# Mutating a nanobody against a UPF0102 protein

The target is UPF0102 protein GCM10011354_19340, from Nitriliruptoria.

Target sequence: MDTNGTCTRPLPATALAGGTRALGRLGEDLAAQHLQADDRLEIVARNWRLSAGELRGELDLVALDHRTGTVVVCEVKTRRDAQHFGGALQAVGPRKRARLRALTGAFLCEAGLGLPHARIDLVAVDLGRHPVLHHVRDAL

Starting nanobody, numbered sequentially like the target: DVQLVESGGGLVQPGGSLRLSCAASESTLSRYAMAWYRQGPGEQRELVAVITSRGLAMYADSVKGRFTISRDNAKNMVYLLMSNLRPEDTAVYYCNRANEDPWGQGTQVTVSS

Predicted structure:
């Protein structure tokens, strides 16, 4: 990652061969592959929803950083245009950010891992002419 | 792709126990967190327990203290030991790599007096 906690990864053309796979599902799969390439990270949930209660919505990807004991929630945004990662970040508005924080808190309570730290990252998957993945640490 | 087959479900009285098994085909599970999910009648599928590659377990609040997830990487197996079962535990139980598609057929657990 650079000094701003941003990692940019070019995506090979074969990564775009999703066939009939929905754009969002393809982006999540690419984000999951990206996270799994980091030996410190282990995905522990995808599309997690609170099992009971009134809080609605889901967490796209949840990973555990084994080195720091941090729960890493990754919001995934997938687009076909060539917009820079700034546009993806702006697409996650204040209401969505608040919901993500609430769901992350609910995950920590339900998980019971004894890990008090969490962060919310953004993974922007741009599937335009120059397919690329941007991973912005602690973006939300 | 990993093929996962769930087994060990059945009909049991409240307070009873069951052990669910999840068998992986030819791939190693050792690098992945493995999870049990369940889906009750008319309900969305929910995460029940996760075991990380390093053996750390997490549980939904509704099953803490009653369920135990474990793994045997040498046999490519994941288990869910369910104790003190309640009628609300009635569901189809699924094993998966942290909610990866595709899902298996699951194994039915029915808790009824």
């Amino acid at each position: 990652m650079d000094t701003n906690g941003t990692c940019t990864r070019p995506l090979p053309a074969t990564a775009l061969a999703g066939g009939t796979r929905a754009l969002g599902r393809l982006g999540e799969d690419l984000a999951a592959q990206h996270l799994q390439a980091d030996d410190r990270l282990e995905i522990v949930a995808r599309n997690w929803r609170l099992s009971a209660g009134e809080l609605r919505g889901e967490l796209d990807l949840v990973a555990l950083d084994h080195r720091t004991g941090t729960v890493v929630v990754c919001e995934v945004k997938t687009r076909r245009d060539a917009q820079h990662f700034g546009g993806a970040l702006q697409a996650v508005g204040p209401r969505k950010r608040a919901r993500l924080r609430a769901l992350t808190g609910a995950f920590l309570c339900e998980a019971g891992l004894g890990l008090p730290h969490a962060r919310i990252d953004l993974v922007a998957v741009d599937l335009g002419r120059h397919p690329v993945l941007h991973h912005v640490r602690d973006a939300l | 792709d990993v093929q996962l087959v769930e087994s060990g479900g059945g009909l049991v009285q409240p307070g009873g126990s069951l052990r669910l098994s999840c068998a992986a085909s030819e791939s190693t599970l050792s690098r992945y967190a493995m999870a049990w999910y369940r889906q009750g009648p008319g309900e969305q599928r929910e995460l029940v327990a996760v075991i990380t590659s390093r053996g750390l377990a997490m549980y939904a609040d509704s099953v803490k203290g009653r369920f135990t997830i474990s793994r045997d990487n040498a046999k490519n197996m994941v288990y869910l030991l369910m104790s003190n079962l309640r009628p609300e535990d009635t569901a189809v139980y699924y094993c998966n790599r942290a909610n990866e598609d595709p899902w298996g057929q699951g194994t039915q657990v029915t808790v009824s007096s």

All structures here are computer models, and all effects on binding were predicted from them rather than measured.

## Candidate 1

When p.Asn99Asp was introduced into the starting nanobody, predicted binding was greatly weakened. Asn99, in CDR3, had packed against target Arg46 and hydrogen-bonded to its backbone. The mutant found no reliable binding pose, perhaps because it lined up three acids: Asp99, Glu100 and Asp101.

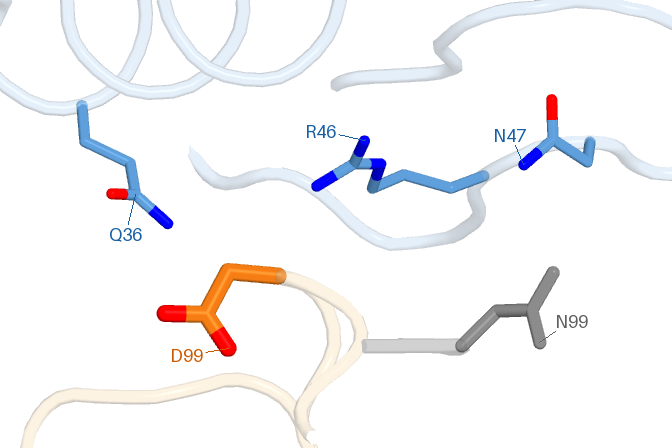
Overlay of p.Asn99Asp near target Gln36, Arg46 and Asn47, with the old side chain gray, the new one orange and target residues blue. Here and below, any dashes link polar atoms that lie close in one sampled model; a bond that most other predictions lack is treated as absent in the text.

## Candidate 2

p.Ala33Lys sharply weakened modelled binding. Ala33, in CDR1, had nestled against target Glu42 and Val44, with a backbone hydrogen bond to Glu42. Lysine might seem a good partner for that glutamate, but no convincing complex emerged, suggesting too little room for it.

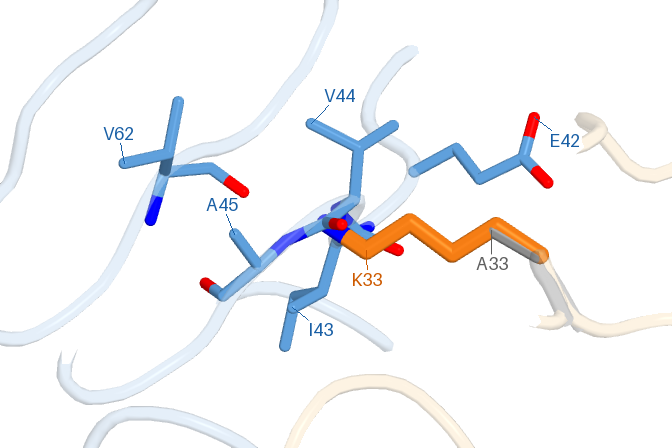
Overlay of p.Ala33Lys beside target Glu42, Ile43 and Val44.

## Candidate 3

Next came p.Leu56Ser, which lowered the expected affinity considerably. Leu56, in CDR2, had only grazed target Leu64, yet serine left the pose uncertain. A hydrophobic side chain may matter more here than that faint contact implied.

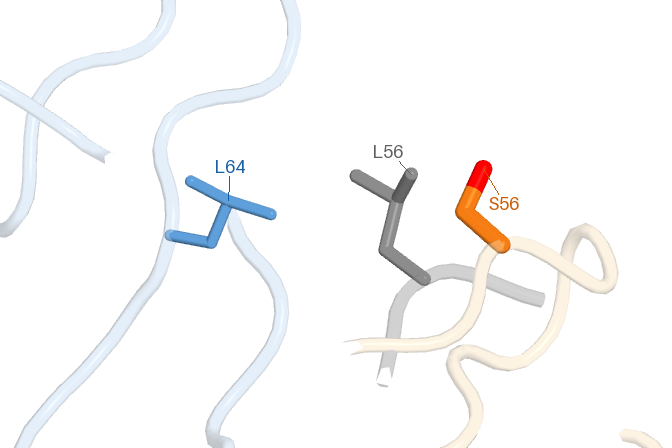
p.Leu56Ser beside target Leu64.

## Candidate 4

With p.Asn99Asp + p.Glu100His, predicted binding improved, and this became the current lead. Like asparagine, Asp99 hydrogen-bonded to target Arg46, but it also hydrogen-bonded to Gln36 and packed against Gln36 and Ile43. Glu100 had brushed Gln36 and Arg46, whereas His100 brushed only Arg46. The nanobody's Ala98 lost its packing on Ile43.

Asp99 alone had fared badly, so its value evidently depended on its neighbor, possibly because histidine broke up the run of negative charges. His100 was never tested alone.

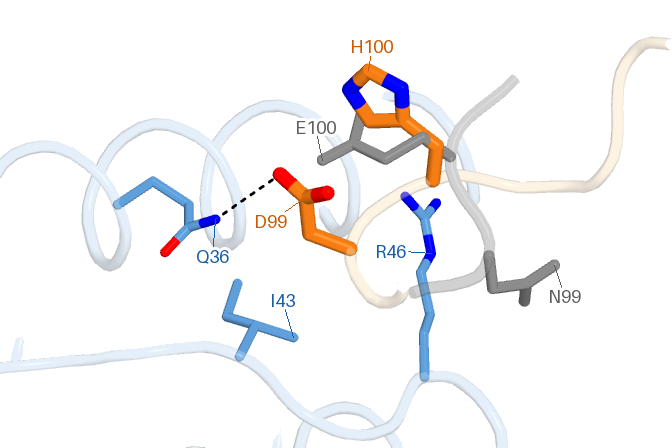
Overlay of p.Asn99Asp + p.Glu100His near target Gln36, Ile43 and Arg46.

## Candidate 5

p.Arg31Asn greatly reduced computed binding relative to the current lead. Arg31, in CDR1, had hydrogen-bonded to the backbone of target Gln36 in the starting design, but by now only skimmed Glu42. Asparagine gave no dependable pose, a result that so light a contact does not explain.

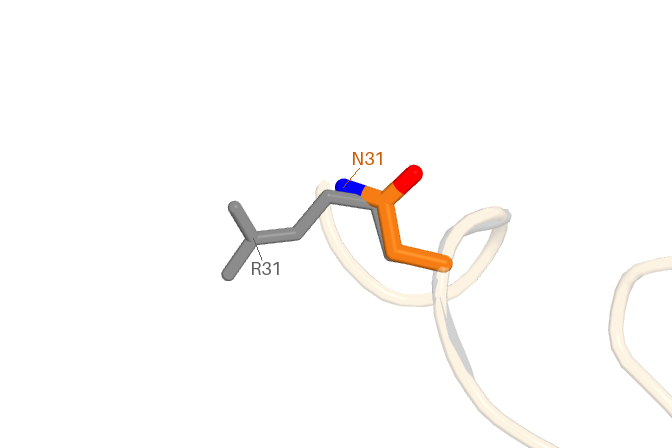
Overlay of p.Arg31Asn, with no target residue close enough to draw.

## Candidate 6

The mutation p.Leu56Met raised the predicted affinity and was carried forward. Leucine had been just within reach of target Leu113, while methionine packed against it. A longer, flexible hydrophobic chain probably closed the gap, consistent with the poor showing of small, polar serine.

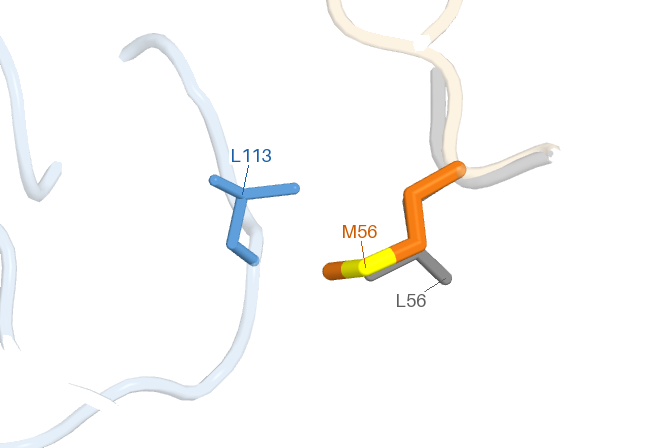
p.Leu56Met beside target Leu113.

## Candidate 7

When p.Arg54Lys entered the current lead, modelled binding was essentially unchanged. Both side chains packed against target His66 from CDR2, so one long, positively charged residue could apparently stand in for another. The current lead kept Arg54.

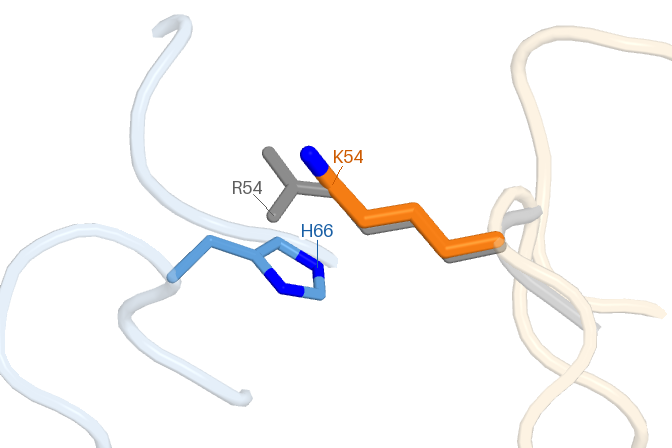
p.Arg54Lys beside target His66.

## Candidate 8

p.Tyr32Leu was predicted to weaken binding severely. Tyr32, in CDR1, had lightly touched target Gln36 and Glu42, and leucine reached only Glu42. The nanobody's Asp101 also lost a salt bridge to target Arg46. The aromatic ring may have helped shape the binding loops, though these contacts do not establish that.

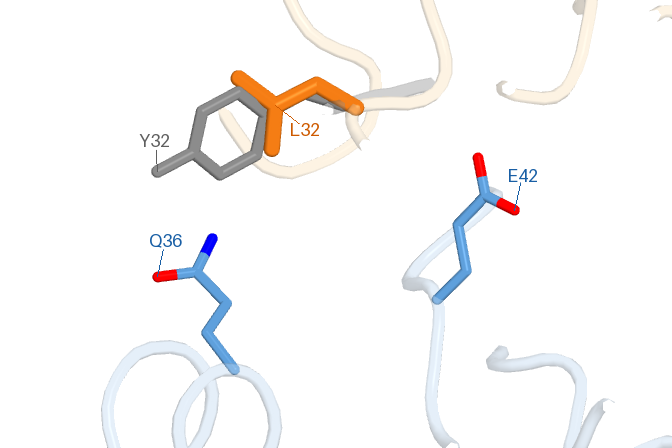
p.Tyr32Leu near target Gln36 and Glu42.

## Candidate 9

With p.Ala33Asn, the expected affinity fell far below that of the current lead. Alanine's close fit against target Glu42 and Val44 gave way to an unresolved pose. Even a modest, uncharged side chain seemed too much for this spot.

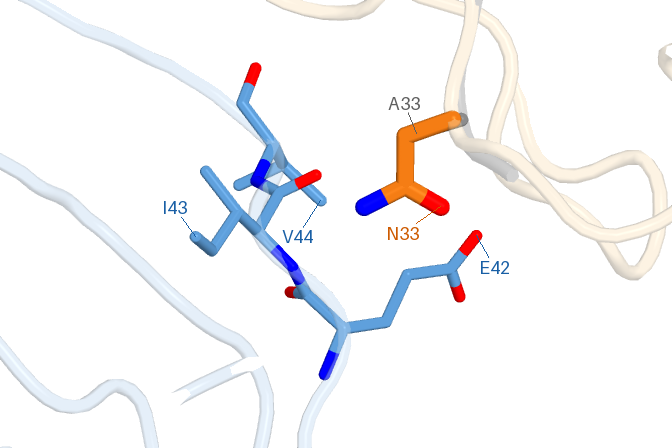
Overlay of p.Ala33Asn beside target Glu42, Ile43 and Val44.

## Candidate 10

When p.Arg54Tyr was introduced, predicted binding dropped steeply. An aromatic ring can stack on histidine, but tyrosine yielded no trustworthy pose to replace arginine's packing on target His66. The missing charge or the rigid ring could have been responsible.

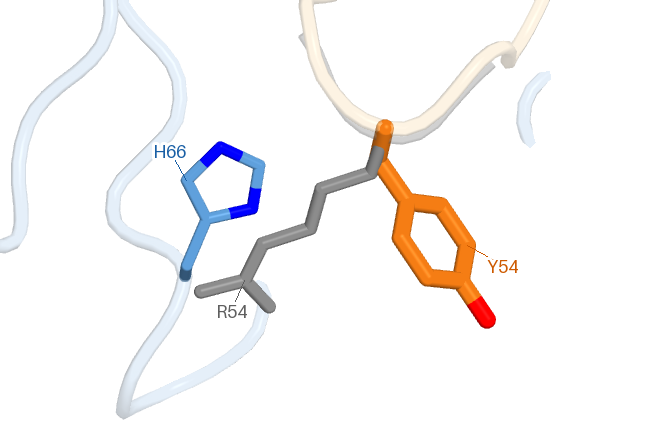
Overlay of p.Arg54Tyr beside target His66.

## Candidate 11

p.Met58Phe left computed binding about the same. In CDR2, methionine and phenylalanine both packed against target Val44, Phe107, Ala111 and Leu113. This hydrophobic patch seemed to accept either large nonpolar side chain, and Met58 stayed.

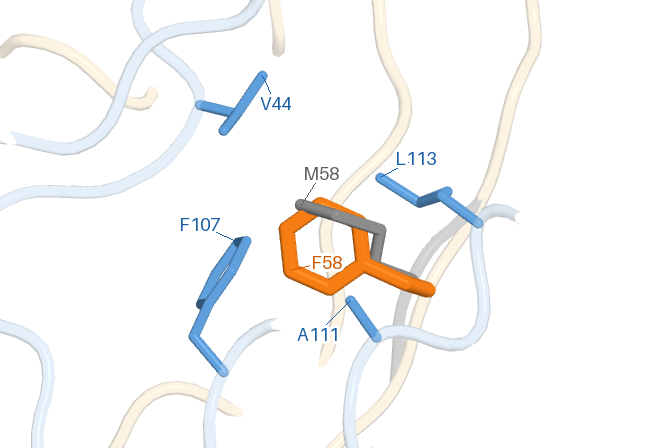
p.Met58Phe among target Val44, Phe107, Ala111 and Leu113.

## Candidate 12

Then came p.Ala33Arg, which cut the predicted affinity drastically. As with lysine and asparagine, no credible pose formed. Alanine's backbone hydrogen bond held this position close to the target strand carrying Glu42 and Val44, probably too close for anything bulky.

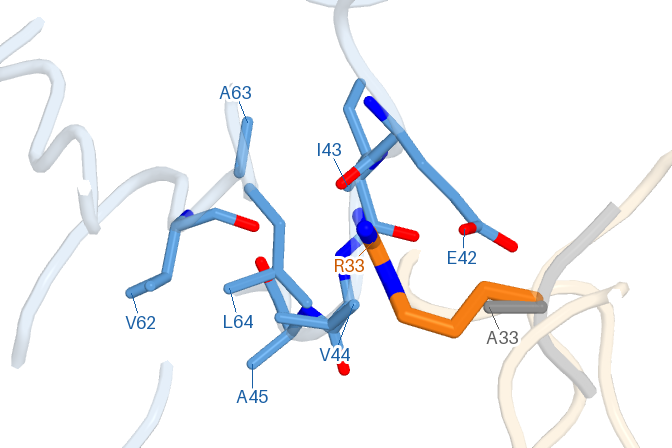
Overlay of p.Ala33Arg near target Glu42, Val44 and Leu64.

## Candidate 13

When p.Arg31Leu + p.Asp99Gly went into the current lead, modelled binding was much weaker. Leu31 made no lasting target contact, where arginine had grazed Glu42. Gly99 only brushed target Arg46, giving up aspartate's hydrogen bonds to Gln36 and Arg46 and its packing on Gln36 and Ile43. Elsewhere in CDR3, His100 gained packing on Arg46 while Asp101 lost its salt bridge to it.

The losses at position 99 offered a plausible explanation, but replacing Arg31 had already proved costly, so neither mutation could be singled out.

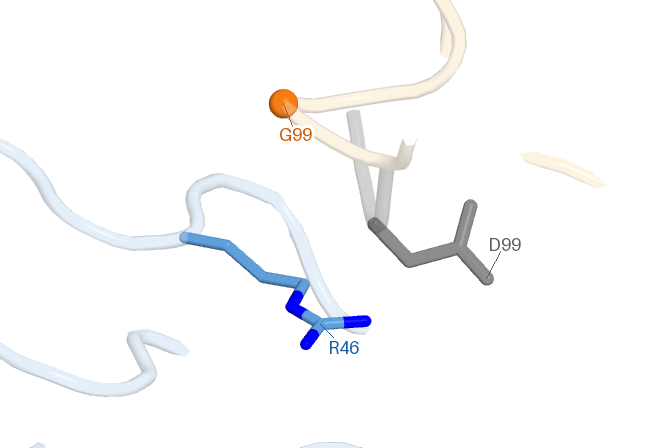
Overlay of p.Asp99Gly beside target Arg46.

## Candidate 14

p.Arg54Gln weakened predicted binding substantially. Glutamine made only glancing contact with target His66, against which arginine had packed. Together with the lysine and tyrosine results, this suggested a need for length, positive charge or both.

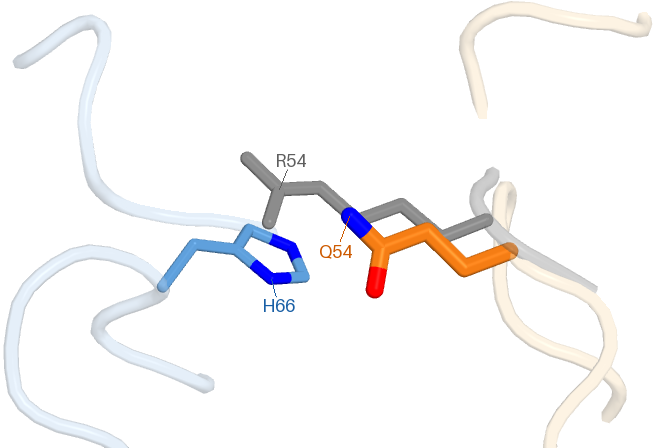
p.Arg54Gln beside target His66.

## Candidate 15

The pair p.Tyr32Lys + p.Ala57Lys lowered the expected affinity by a wide margin. Each lysine kept its predecessor's faint contacts, position 32 with target Gln36 and Glu42, and position 57, in CDR2, with Ala111 and Leu113. The nanobody's Met56 gained packing on target Leu64, while its Val50 lost packing on Val44. That hinted at a shifted CDR2, but did not reveal which mutation was responsible.

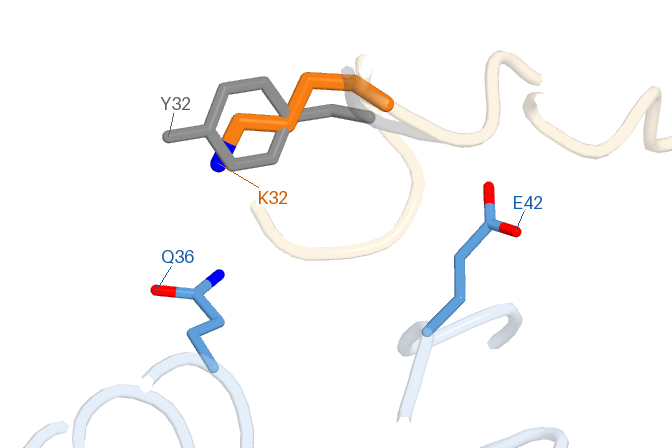
p.Tyr32Lys near target Gln36 and Glu42.

## Candidate 16

When p.Asp101Gly was introduced, predicted binding improved, making this the current lead. Asp101 had formed salt bridges with target Arg25 and Arg46. Glycine had no persistent contact, but neighboring His100 now packed against Arg46.

Exposed salt bridges often contribute little, since water competes for both charges, and a more flexible CDR3 may have settled better. The result also cast doubt on the broken Asp101 bridge as an explanation for candidates 8 and 13.

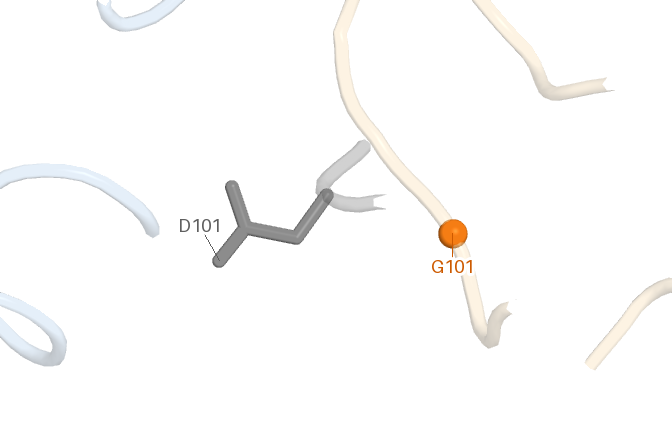
Overlay of p.Asp101Gly, with no target residue close enough to draw.

## Candidate 17

p.Ala33Gly greatly weakened computed binding. Glycine preserved the backbone hydrogen bond to target Glu42 but lost the packing on Glu42 and Val44, and a gain in packing between the nanobody's Asp99 and target Gln36 did not compensate. Alanine's methyl group apparently filled a small space that glycine left empty and larger residues overfilled.

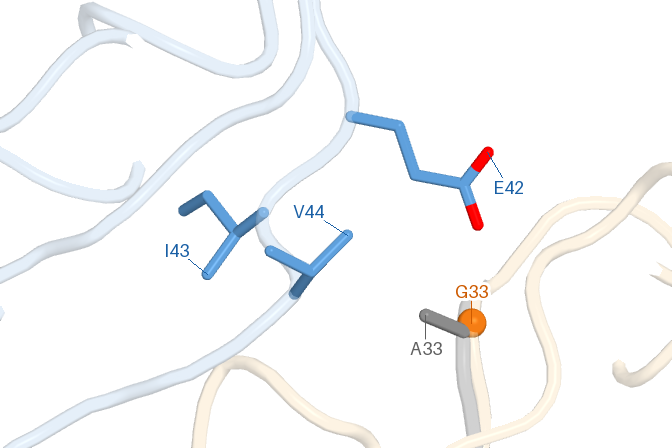
p.Ala33Gly beside target Glu42, Ile43 and Val44.

## What the predictions favor

The best design was candidate 16, carrying p.Leu56Met + p.Asn99Asp + p.Glu100His + p.Asp101Gly. Its interface was modelled with confidence, and its predicted binding was far better than the starting nanobody's.

Final sequence: DVQLVESGGGLVQPGGSLRLSCAASESTLSRYAMAWYRQGPGEQRELVAVITSRGMAMYADSVKGRFTISRDNAKNMVYLLMSNLRPEDTAVYYCNRADHGPWGQGTQVTVSS

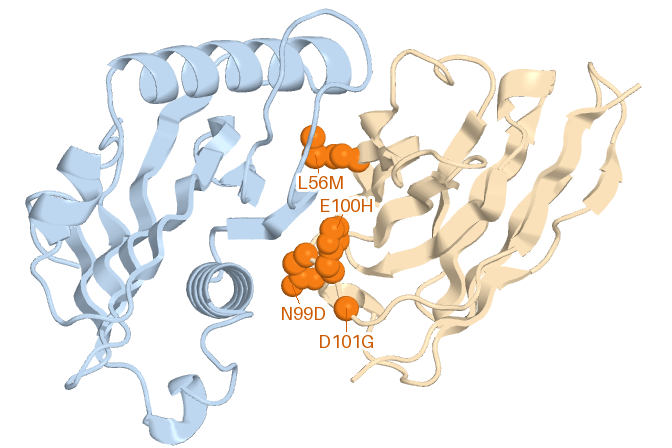
The final complex, with the target pale blue, the nanobody pale orange and the mutated side chains as orange spheres.

The predictions favored a close fit along the target strand from Glu42 to Arg46. On the nanobody, that meant alanine at position 33, with Ser53 hydrogen-bonding to Glu42 and Val50 and Ala98 packing on Val44. In CDR3, they favored Asp99 against target Gln36, Ile43 and Arg46, accompanied by His100 and Gly101.

The target's hydrophobic patch of Val44, Phe107, Ala111 and Leu113 suited methionine or phenylalanine at nanobody position 58, with methionine at 56 reaching Leu113. Target His66 was best met by arginine or lysine at 54. Framework residues also made contacts, though none was mutated: Gln44 and Arg45 with target Arg49, and Asp61 and Lys64 with target Glu110.

On the nanobody, the predictions argued against enlarging or shrinking Ala33, placing serine at 56, putting tyrosine or glutamine at 54, or filling 99 to 101 with acids. They also favored keeping Arg31 and Tyr32: despite their light contacts, every candidate that replaced either was predicted to bind far more weakly.